Interviewer: The target is a 2Fe-2S ferredoxin-type domain-containing protein from Gammaproteobacteria: MITITFIDHGNHATDVEAEVGTSLMQAAANNAIDGIVAECGGCCSCATCRCYLDEEWVSKVAPAEGMEKAMLECEEDERPHARLSCQVTLTENMNGMTVYLPENQY

The starting minibinder is: QRVRLMILRLWAKKFEIYAEILKEKAKTEKDAEEIAEEFGEHVRERIREILEENGENDEELPERVKRKSIKMLRKYYEVLQEEKAANQ

Co-folded model of the target and the binder:
Amino acid sequence: MITITFIDHGNHATDVEAEVGTSLMQAAANNAIDGIVAECGGCCSCATCRCYLDEEWVSKVAPAEGMEKAMLECEEDERPHARLSCQVTLTENMNGMTVYLPENQY
Amino acid sequence: QRVRLMILRLWAKKFEIYAEILKEKAKTEKDAEEIAEEFGEHVRERIREILEENGENDEELPERVKRKSIKMLRKYYEVLQEEKAANQ
Repeated sequence: MITITFIDHGNHATDVEAEVGTSLMQAAANNAIDGIVAECGGCCSCATCRCYLDEEWVSKVAPAEGMEKAMLECEEDERPHARLSCQVTLTENMNGMTVYLPENQY
Repeated sequence: QRVRLMILRLWAKKFEIYAEILKEKAKTEKDAEEIAEEFGEHVRERIREILEENGENDEELPERVKRKSIKMLRKYYEVLQEEKAANQ
């Protein structure tokens, strides 16, 4: 189990415990984090799972590749460190990671 | 808040449906363009309905989601074609 801190658009922090080997999206959904819904069936194109890694944690997460990277490039949002949370598999190195949520996915 | 969640769930569900349709049926880039336009129109109309049913007045949101939907699904097709070519 590791702890992830989600920061919503209003700067409200929620700490959740999540199992290593599950996705960041699943951690959010299992803990009723607003702004991420687990509707993505694994196609890497889910419009409902975008999040932003805190700068200090980016090096602890494998970078976005392939379809995820392409989908992220479609965003007109210039905010750095964007990820699709369904594509981030939790590891021990992510214990304590801070993740920012957008105001909306659209 | 509740309206936003309704729209988000609709969009995610429809995106997966249309992505699968595109993956199964698009044989040319023109096919993909037509499917993406159908997706964009469908979500625009559904979002418009949700907004009206909930007393919301936002003329820009349906159009923005339509444009984003078309862009994303067409990009999805492009990546599928690049992956196919890379497997030669």

Designer: All structures and binding effects here are computed predictions, not measurements.

Interviewer: The first mutant changes the binder's Arg4 to Asp, Leu8 to Asp and Glu16 to His. How would you classify the effect on binding?

Designer: Increased, in the prediction, so this becomes the working design. In helix 1, Leu8 only packed against the target, whereas Asp8 also hydrogen-bonds to the backbone of target Gln105 and Tyr106. Asp4 trades a bond to target Glu103 for one to Tyr106, and His16 makes little contact. Exposed loop backbone plausibly suits a short polar partner, though no change is isolated.

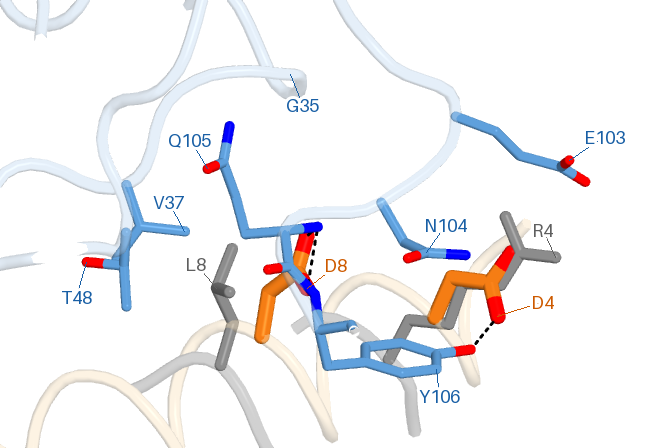
Leu8 to Asp and Arg4 to Asp near target Glu103, Gln105 and Tyr106, with old side chains gray, new ones orange and target residues blue. Throughout, dashed lines are the polar contacts of just the one model drawn; the description keeps to bonds found in a majority of the models.

Interviewer: Does it bind better with Met72 to Phe, Lys75 to Tyr and Tyr76 to Leu?

Designer: No, it is predicted to be far worse. These helix 3 positions lay against the target's helical Met67, Ala70, Met71 and Cys74. The mutant has no reliable placement, so crowding by the new rings is only a guess.

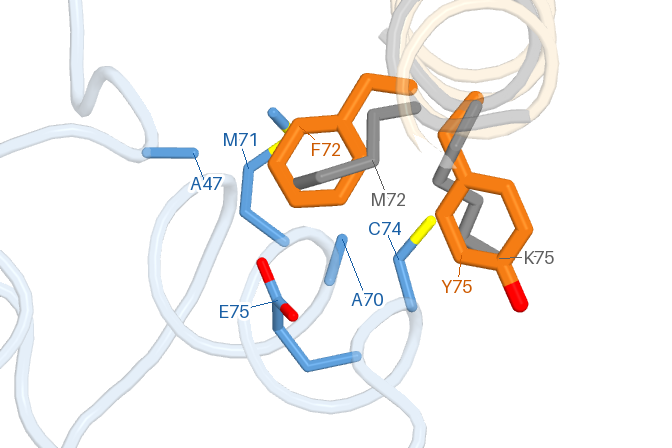
Met72 to Phe and Lys75 to Tyr beside target Ala70, Met71 and Cys74.

Interviewer: How does Lys75 to Glu, Tyr76 to Gln and Leu80 to Glu rank against the working design?

Designer: Far below it, with no dependable pose predicted. The original residues covered that same largely nonpolar patch, which probably tolerates acids and amides poorly.

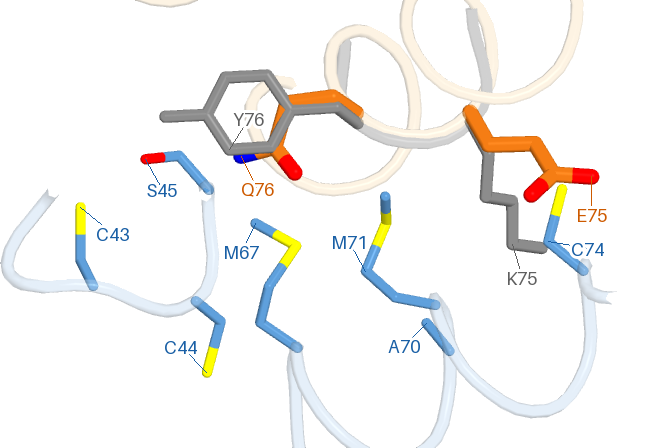
Tyr76 to Gln and Lys75 to Glu, overlaid on the earlier pose, near target Met67, Met71 and Cys74.

Interviewer: Do Ile7 to Phe, Ala12 to Leu and Lys71 to Leu leave affinity intact?

Designer: No, predicted affinity drops sharply, and the pose is uncertain. Ala12 sat against target Val37, Glu39 and Thr48, where leucine may not fit. Ile7 touched target Tyr106, and Lys71 made polar bonds to target Cys74 and Glu76 that leucine cannot.

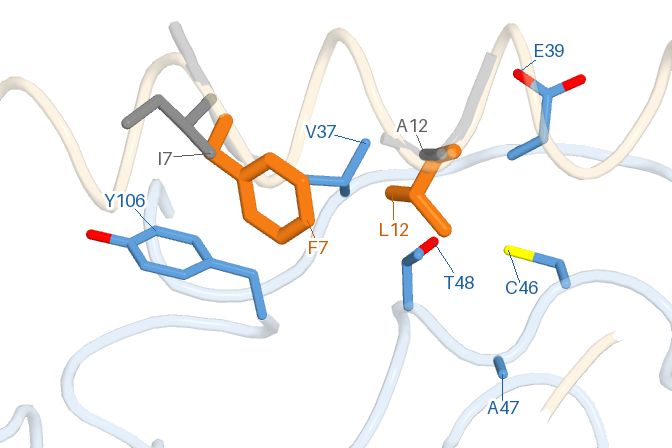
Ala12 to Leu and Ile7 to Phe, overlaid on the earlier pose, near target Val37, Thr48 and Tyr106.

Interviewer: Should Tyr76 to Met be avoided?

Designer: No, it boosts predicted binding and joins the working design. Met76 gives up tyrosine's contact with target Ser45 but stays against Met67 and Met71. A flexible, nonpolar chain may settle more easily between those methionines.

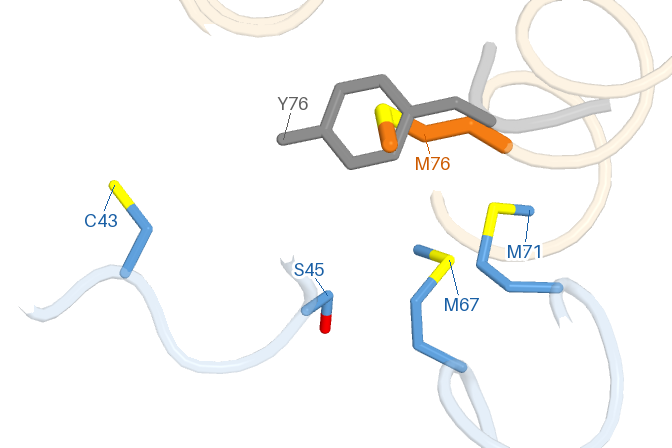
Tyr76 to Met beside target Ser45, Met67 and Met71.

Interviewer: Would Lys13 to Arg, Glu60 to Pro and Lys71 to Arg make a stronger or weaker candidate?

Designer: Neither; it is predicted to be equivalent, so the working design stays. Positions 13 and 60 hardly engage the target. Arg71 adds a backbone bond to target Cys74 and a salt bridge to Glu76, but binder Arg64 loses contact with that glutamate.

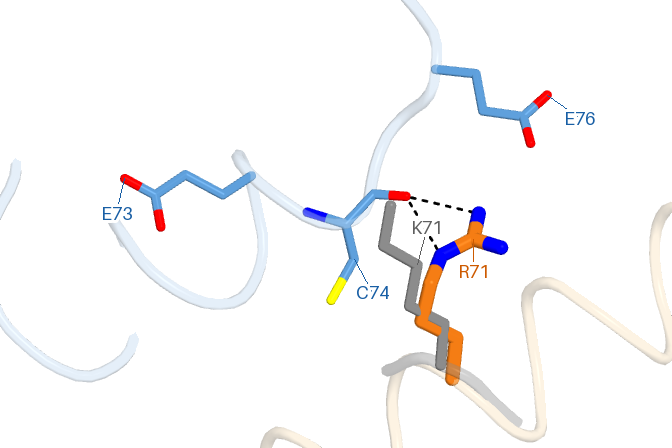
Lys71 to Arg near target Cys74 and Glu76.

Interviewer: What is the effect of Asp8 to Glu, Arg64 to Gln and Met72 to Leu?

Designer: Predicted binding decreases. Glu8 keeps the bond to target Gln105 but loses the one to Tyr106, perhaps because it is too long. Gln64 lets go of target Glu76, while Leu72 keeps methionine's partners.

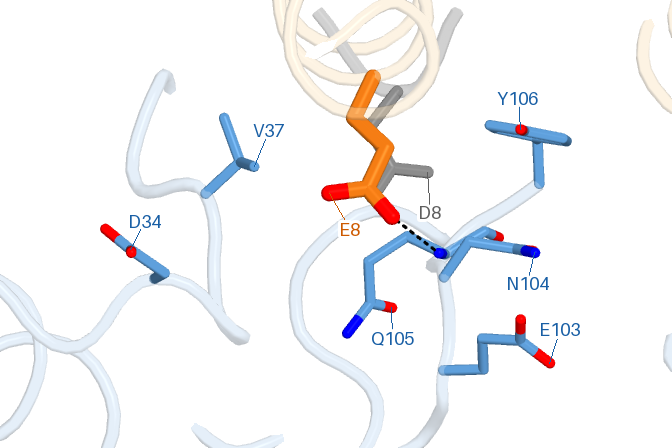
Asp8 to Glu near target Asn104, Gln105 and Tyr106.

Interviewer: Is binding better with Phe15 to Gly, Val79 to Gly and Leu80 to Met?

Designer: No, it is modelled as much worse. The glycines largely give up packing against target Ala47 and Met67, although Met80 still reaches Met67. Glycine may also loosen both helices.

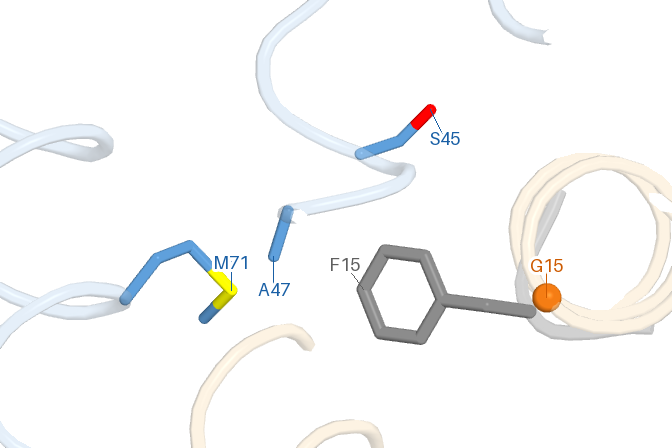
Phe15 to Gly near target Ser45 and Ala47.

Interviewer: Where does Leu5 to Ile, Arg64 to Gln and Met72 to Phe rank?

Designer: Far below the working design in predicted binding. Phe72 adds target Ala47 and Glu75 to its contacts, but Ile5 and Gln64 hold nothing steadily. Binder Trp11 loses target Gln105 and Tyr106, so the larger ring may be displacing helix 1 from that loop.

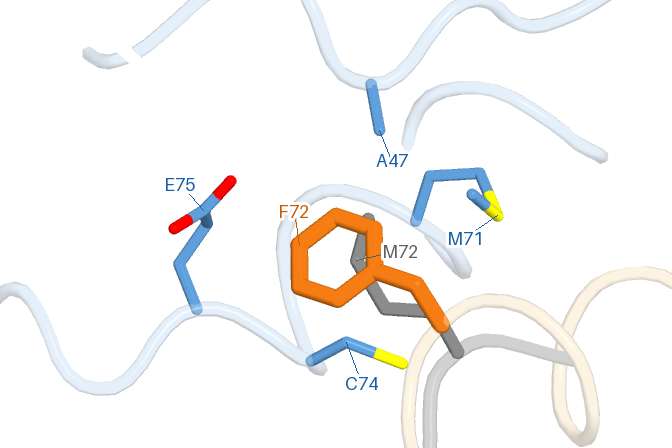
Met72 to Phe among target Ala47, Met71, Cys74 and Glu75.

Interviewer: Does affinity survive Glu20 to Phe, Arg64 to Leu and Leu80 to Gln?

Designer: No, computed affinity drops. Phe20 finds no partner, Leu64 loses target Glu76, and Gln80 only grazes target Met67. The last two seem mismatched: a greasy residue near an acid, and a polar one near methionine.

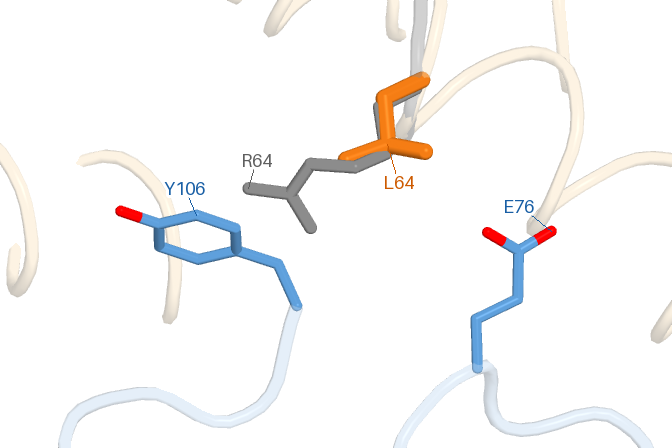
Arg64 to Leu near target Glu76 and Tyr106.

Interviewer: Should Lys71 to Arg on its own be avoided?

Designer: Not necessarily; it is predicted to be neutral, and is not kept here. It again bonds to target Cys74 and Glu76 as binder Arg64 loses Glu76, so the two arginines may be trading a partner.

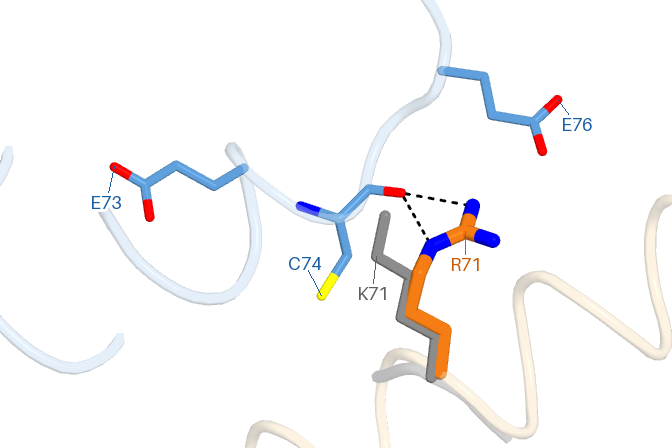
Lys71 to Arg alone, beside target Cys74 and Glu76.

Interviewer: Is a mutant with His16 to Phe, Lys68 to Arg and Met76 to Val stronger or weaker?

Designer: Much weaker, the predictions suggest. Arg68 keeps the salt bridge to target Glu75 but swaps a backbone bond to Tyr106 for one to Ala47, and binder Asp8 loses Tyr106 too. Phe16 shifts from target Cys40 to Gly41 and Gly42, while Val76 still touches both methionines. The disturbed hold on Tyr106 may be the cost.

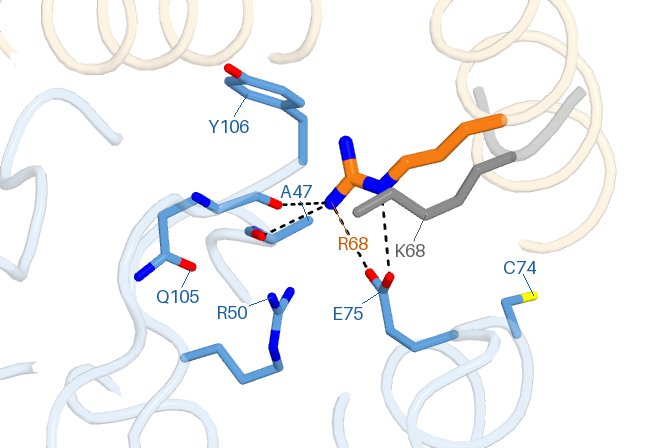
Lys68 to Arg among target Ala47, Glu75, Gln105 and Tyr106.

Interviewer: How would you classify Leu61 to Phe, Arg67 to Val and Leu80 to Met?

Designer: As a large predicted decrease. Phe61 still meets target Tyr106, but binder Val65 no longer does, perhaps crowded out. Val67 forfeits a salt bridge to target Glu76, and Met80 only brushes target Met67.

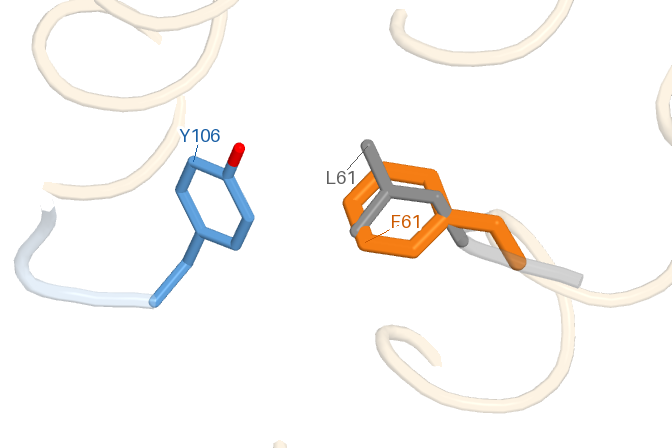
Leu61 to Phe beside target Tyr106.

Interviewer: Does Lys68 to Tyr improve binding?

Designer: No, this single change is predicted to be far worse, with no trustworthy pose. Lys68 paired with target Glu75 and bonded to the backbone of Gln105 and Tyr106. A rigid, uncharged ring presumably cannot link those sites.

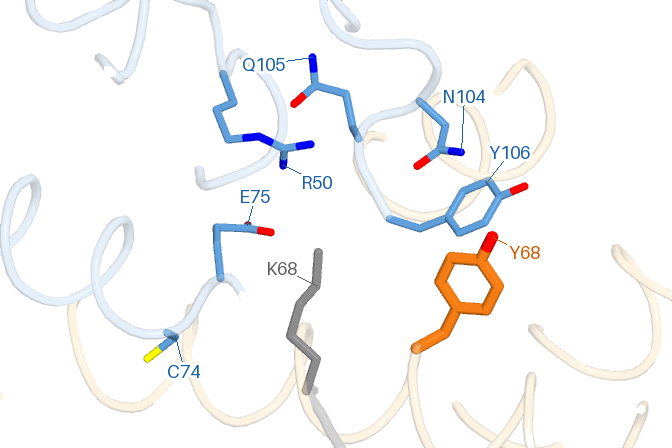
Lys68 to Tyr, overlaid on the earlier pose, near target Glu75, Gln105 and Tyr106.

Interviewer: How does Leu5 to Met, His16 to Arg and Met76 to Arg rank?

Designer: Far below the working design, as modelled. Arg76 keeps target Met67 but loses Met71, and its charge probably suits that patch badly. Met5 and Arg16 find no stable partners, and binder Trp11 slips off target Gln105 and Tyr106.

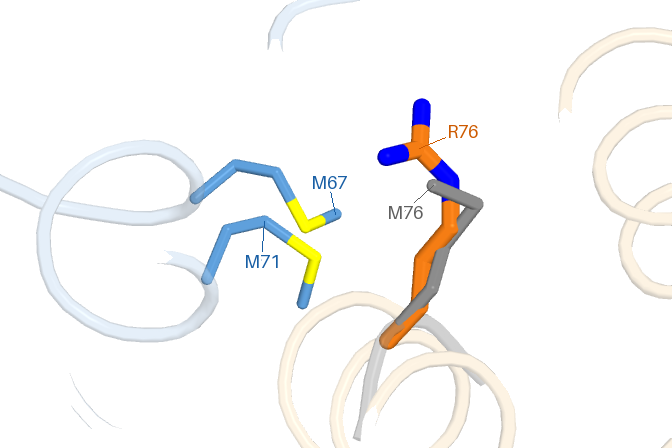
Met76 to Arg beside target Met67 and Met71.

Interviewer: Is affinity intact with Asp4 to Glu, Asp8 to Leu and Leu80 to Ala?

Designer: No, predicted affinity falls steeply. Leu8 packs against the target but cannot make aspartate's backbone bonds. Glu4 loses its bond to target Tyr106, and Ala80 scarcely reaches target Met67. This fits a need for polar pairing at position 8, without isolating it.

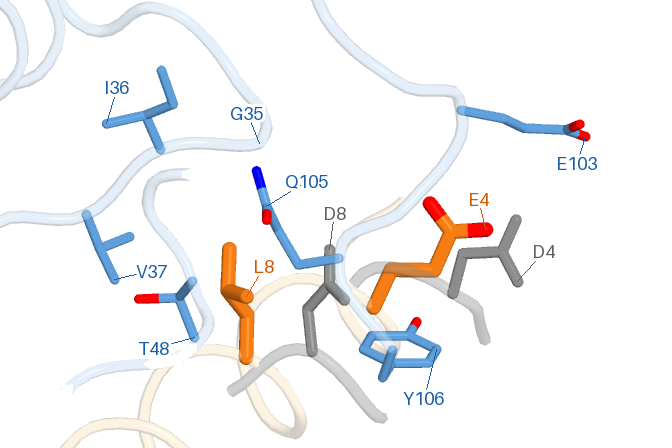
Asp8 to Leu and Asp4 to Glu near target Val37, Gln105 and Tyr106.

Interviewer: Should we avoid Asp4 to His?

Designer: Not necessarily; the prediction is neutral, so Asp4 stays. Histidine keeps the bond to target Tyr106 and removes the like-charge pairing with Glu103, which suggests that repulsion costs little.

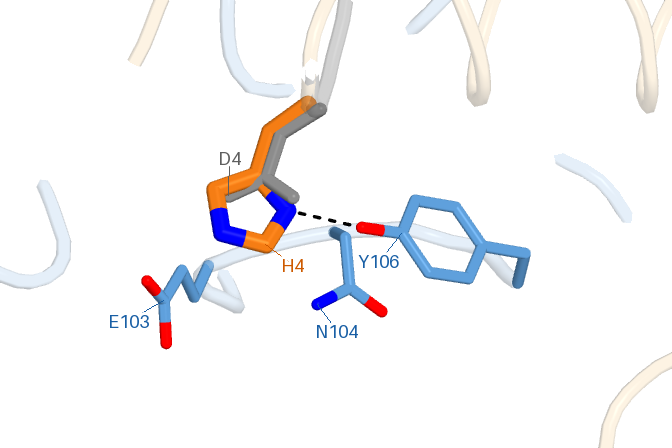
Asp4 to His near target Glu103 and Tyr106.

Interviewer: Would Leu5 to Arg, Lys66 to Gly and Lys71 to Arg be stronger or weaker?

Designer: Stronger, by prediction, and all three enter the working design. Leu5 hardly reached target Asp34, whereas Arg5 forms a salt bridge with it and bonds to the backbone of Glu103. Arg71 bonds as before and was neutral alone, so Arg5 is the likeliest cause, though an indirect effect of Gly66, which has no steady contact, remains possible.

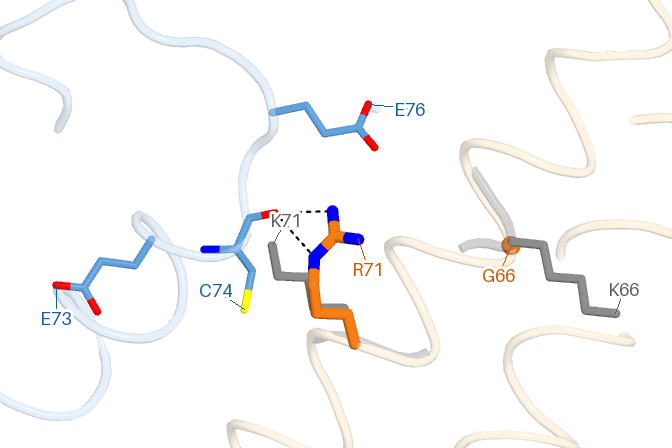
Lys71 to Arg and Lys66 to Gly, with target Cys74 and Glu76.

Interviewer: What is the effect of Ile21 to Lys, Glu60 to Pro and Arg64 to Lys?

Designer: Predicted binding is about unchanged, so none is kept. Positions 21 and 60 have no lasting target contact. Lys64 loses arginine's salt bridge to target Glu76, which therefore seems dispensable here.

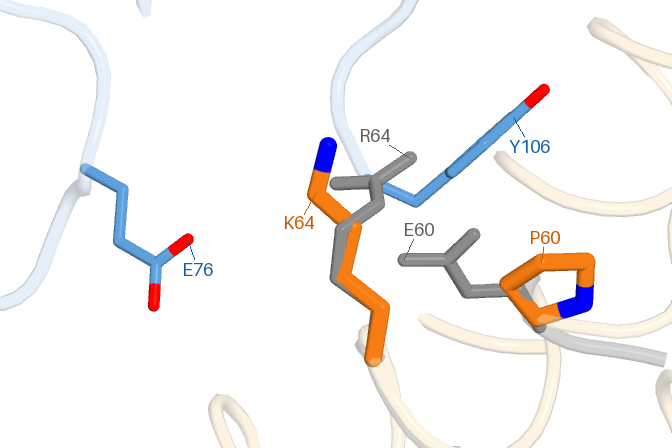
Arg64 to Lys and Glu60 to Pro, with target Glu76 and Tyr106.

Interviewer: Which design is best overall?

Designer: The working design, carrying Asp4, Arg5, Asp8, His16, Gly66, Arg71 and Met76. It is predicted to bind far better than the start, with a confidently modelled interface: QRVDRMIDRLWAKKFHIYAEILKEKAKTEKDAEEIAEEFGEHVRERIREILEENGENDEELPERVGRKSIRMLRKMYEVLQEEKAANQ

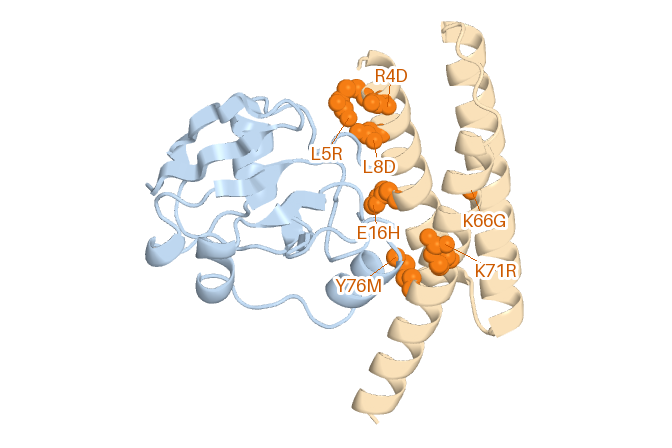
The final complex, with the target pale blue, the binder pale orange and side chains that differ from the start as orange spheres.

Interviewer: What does this target want from a binder?

Designer: The predictions favor a hold on two regions. At the target's terminal Gln105 and Tyr106, they favor backbone bonds from a short Asp8 and from Lys68, which also pairs with target Glu75. Binder Ile7, Trp11, Leu61 and Val65 pack against Tyr106, Asp or His serves at position 4, and Arg5 reaches target Asp34. Nearby, a small Ala12 and aromatic Phe15 meet target Thr48 and Ala47.

Along the target's helix from Met67 to Cys74, they favor nonpolar packing from binder Met72, Met76, Val79 and Leu80, plus the long chain of Lys75. Either Lys or Arg serves at binder position 71.

Tyrosine at 68 is the clearest thing to avoid. Less certainly, since these changes came in groups, the predictions disfavor extra bulk at binder positions 12, 61 and 72, glycine at 15 and 79, Leu or Glu at 8, and polar or charged residues at 76 and 80.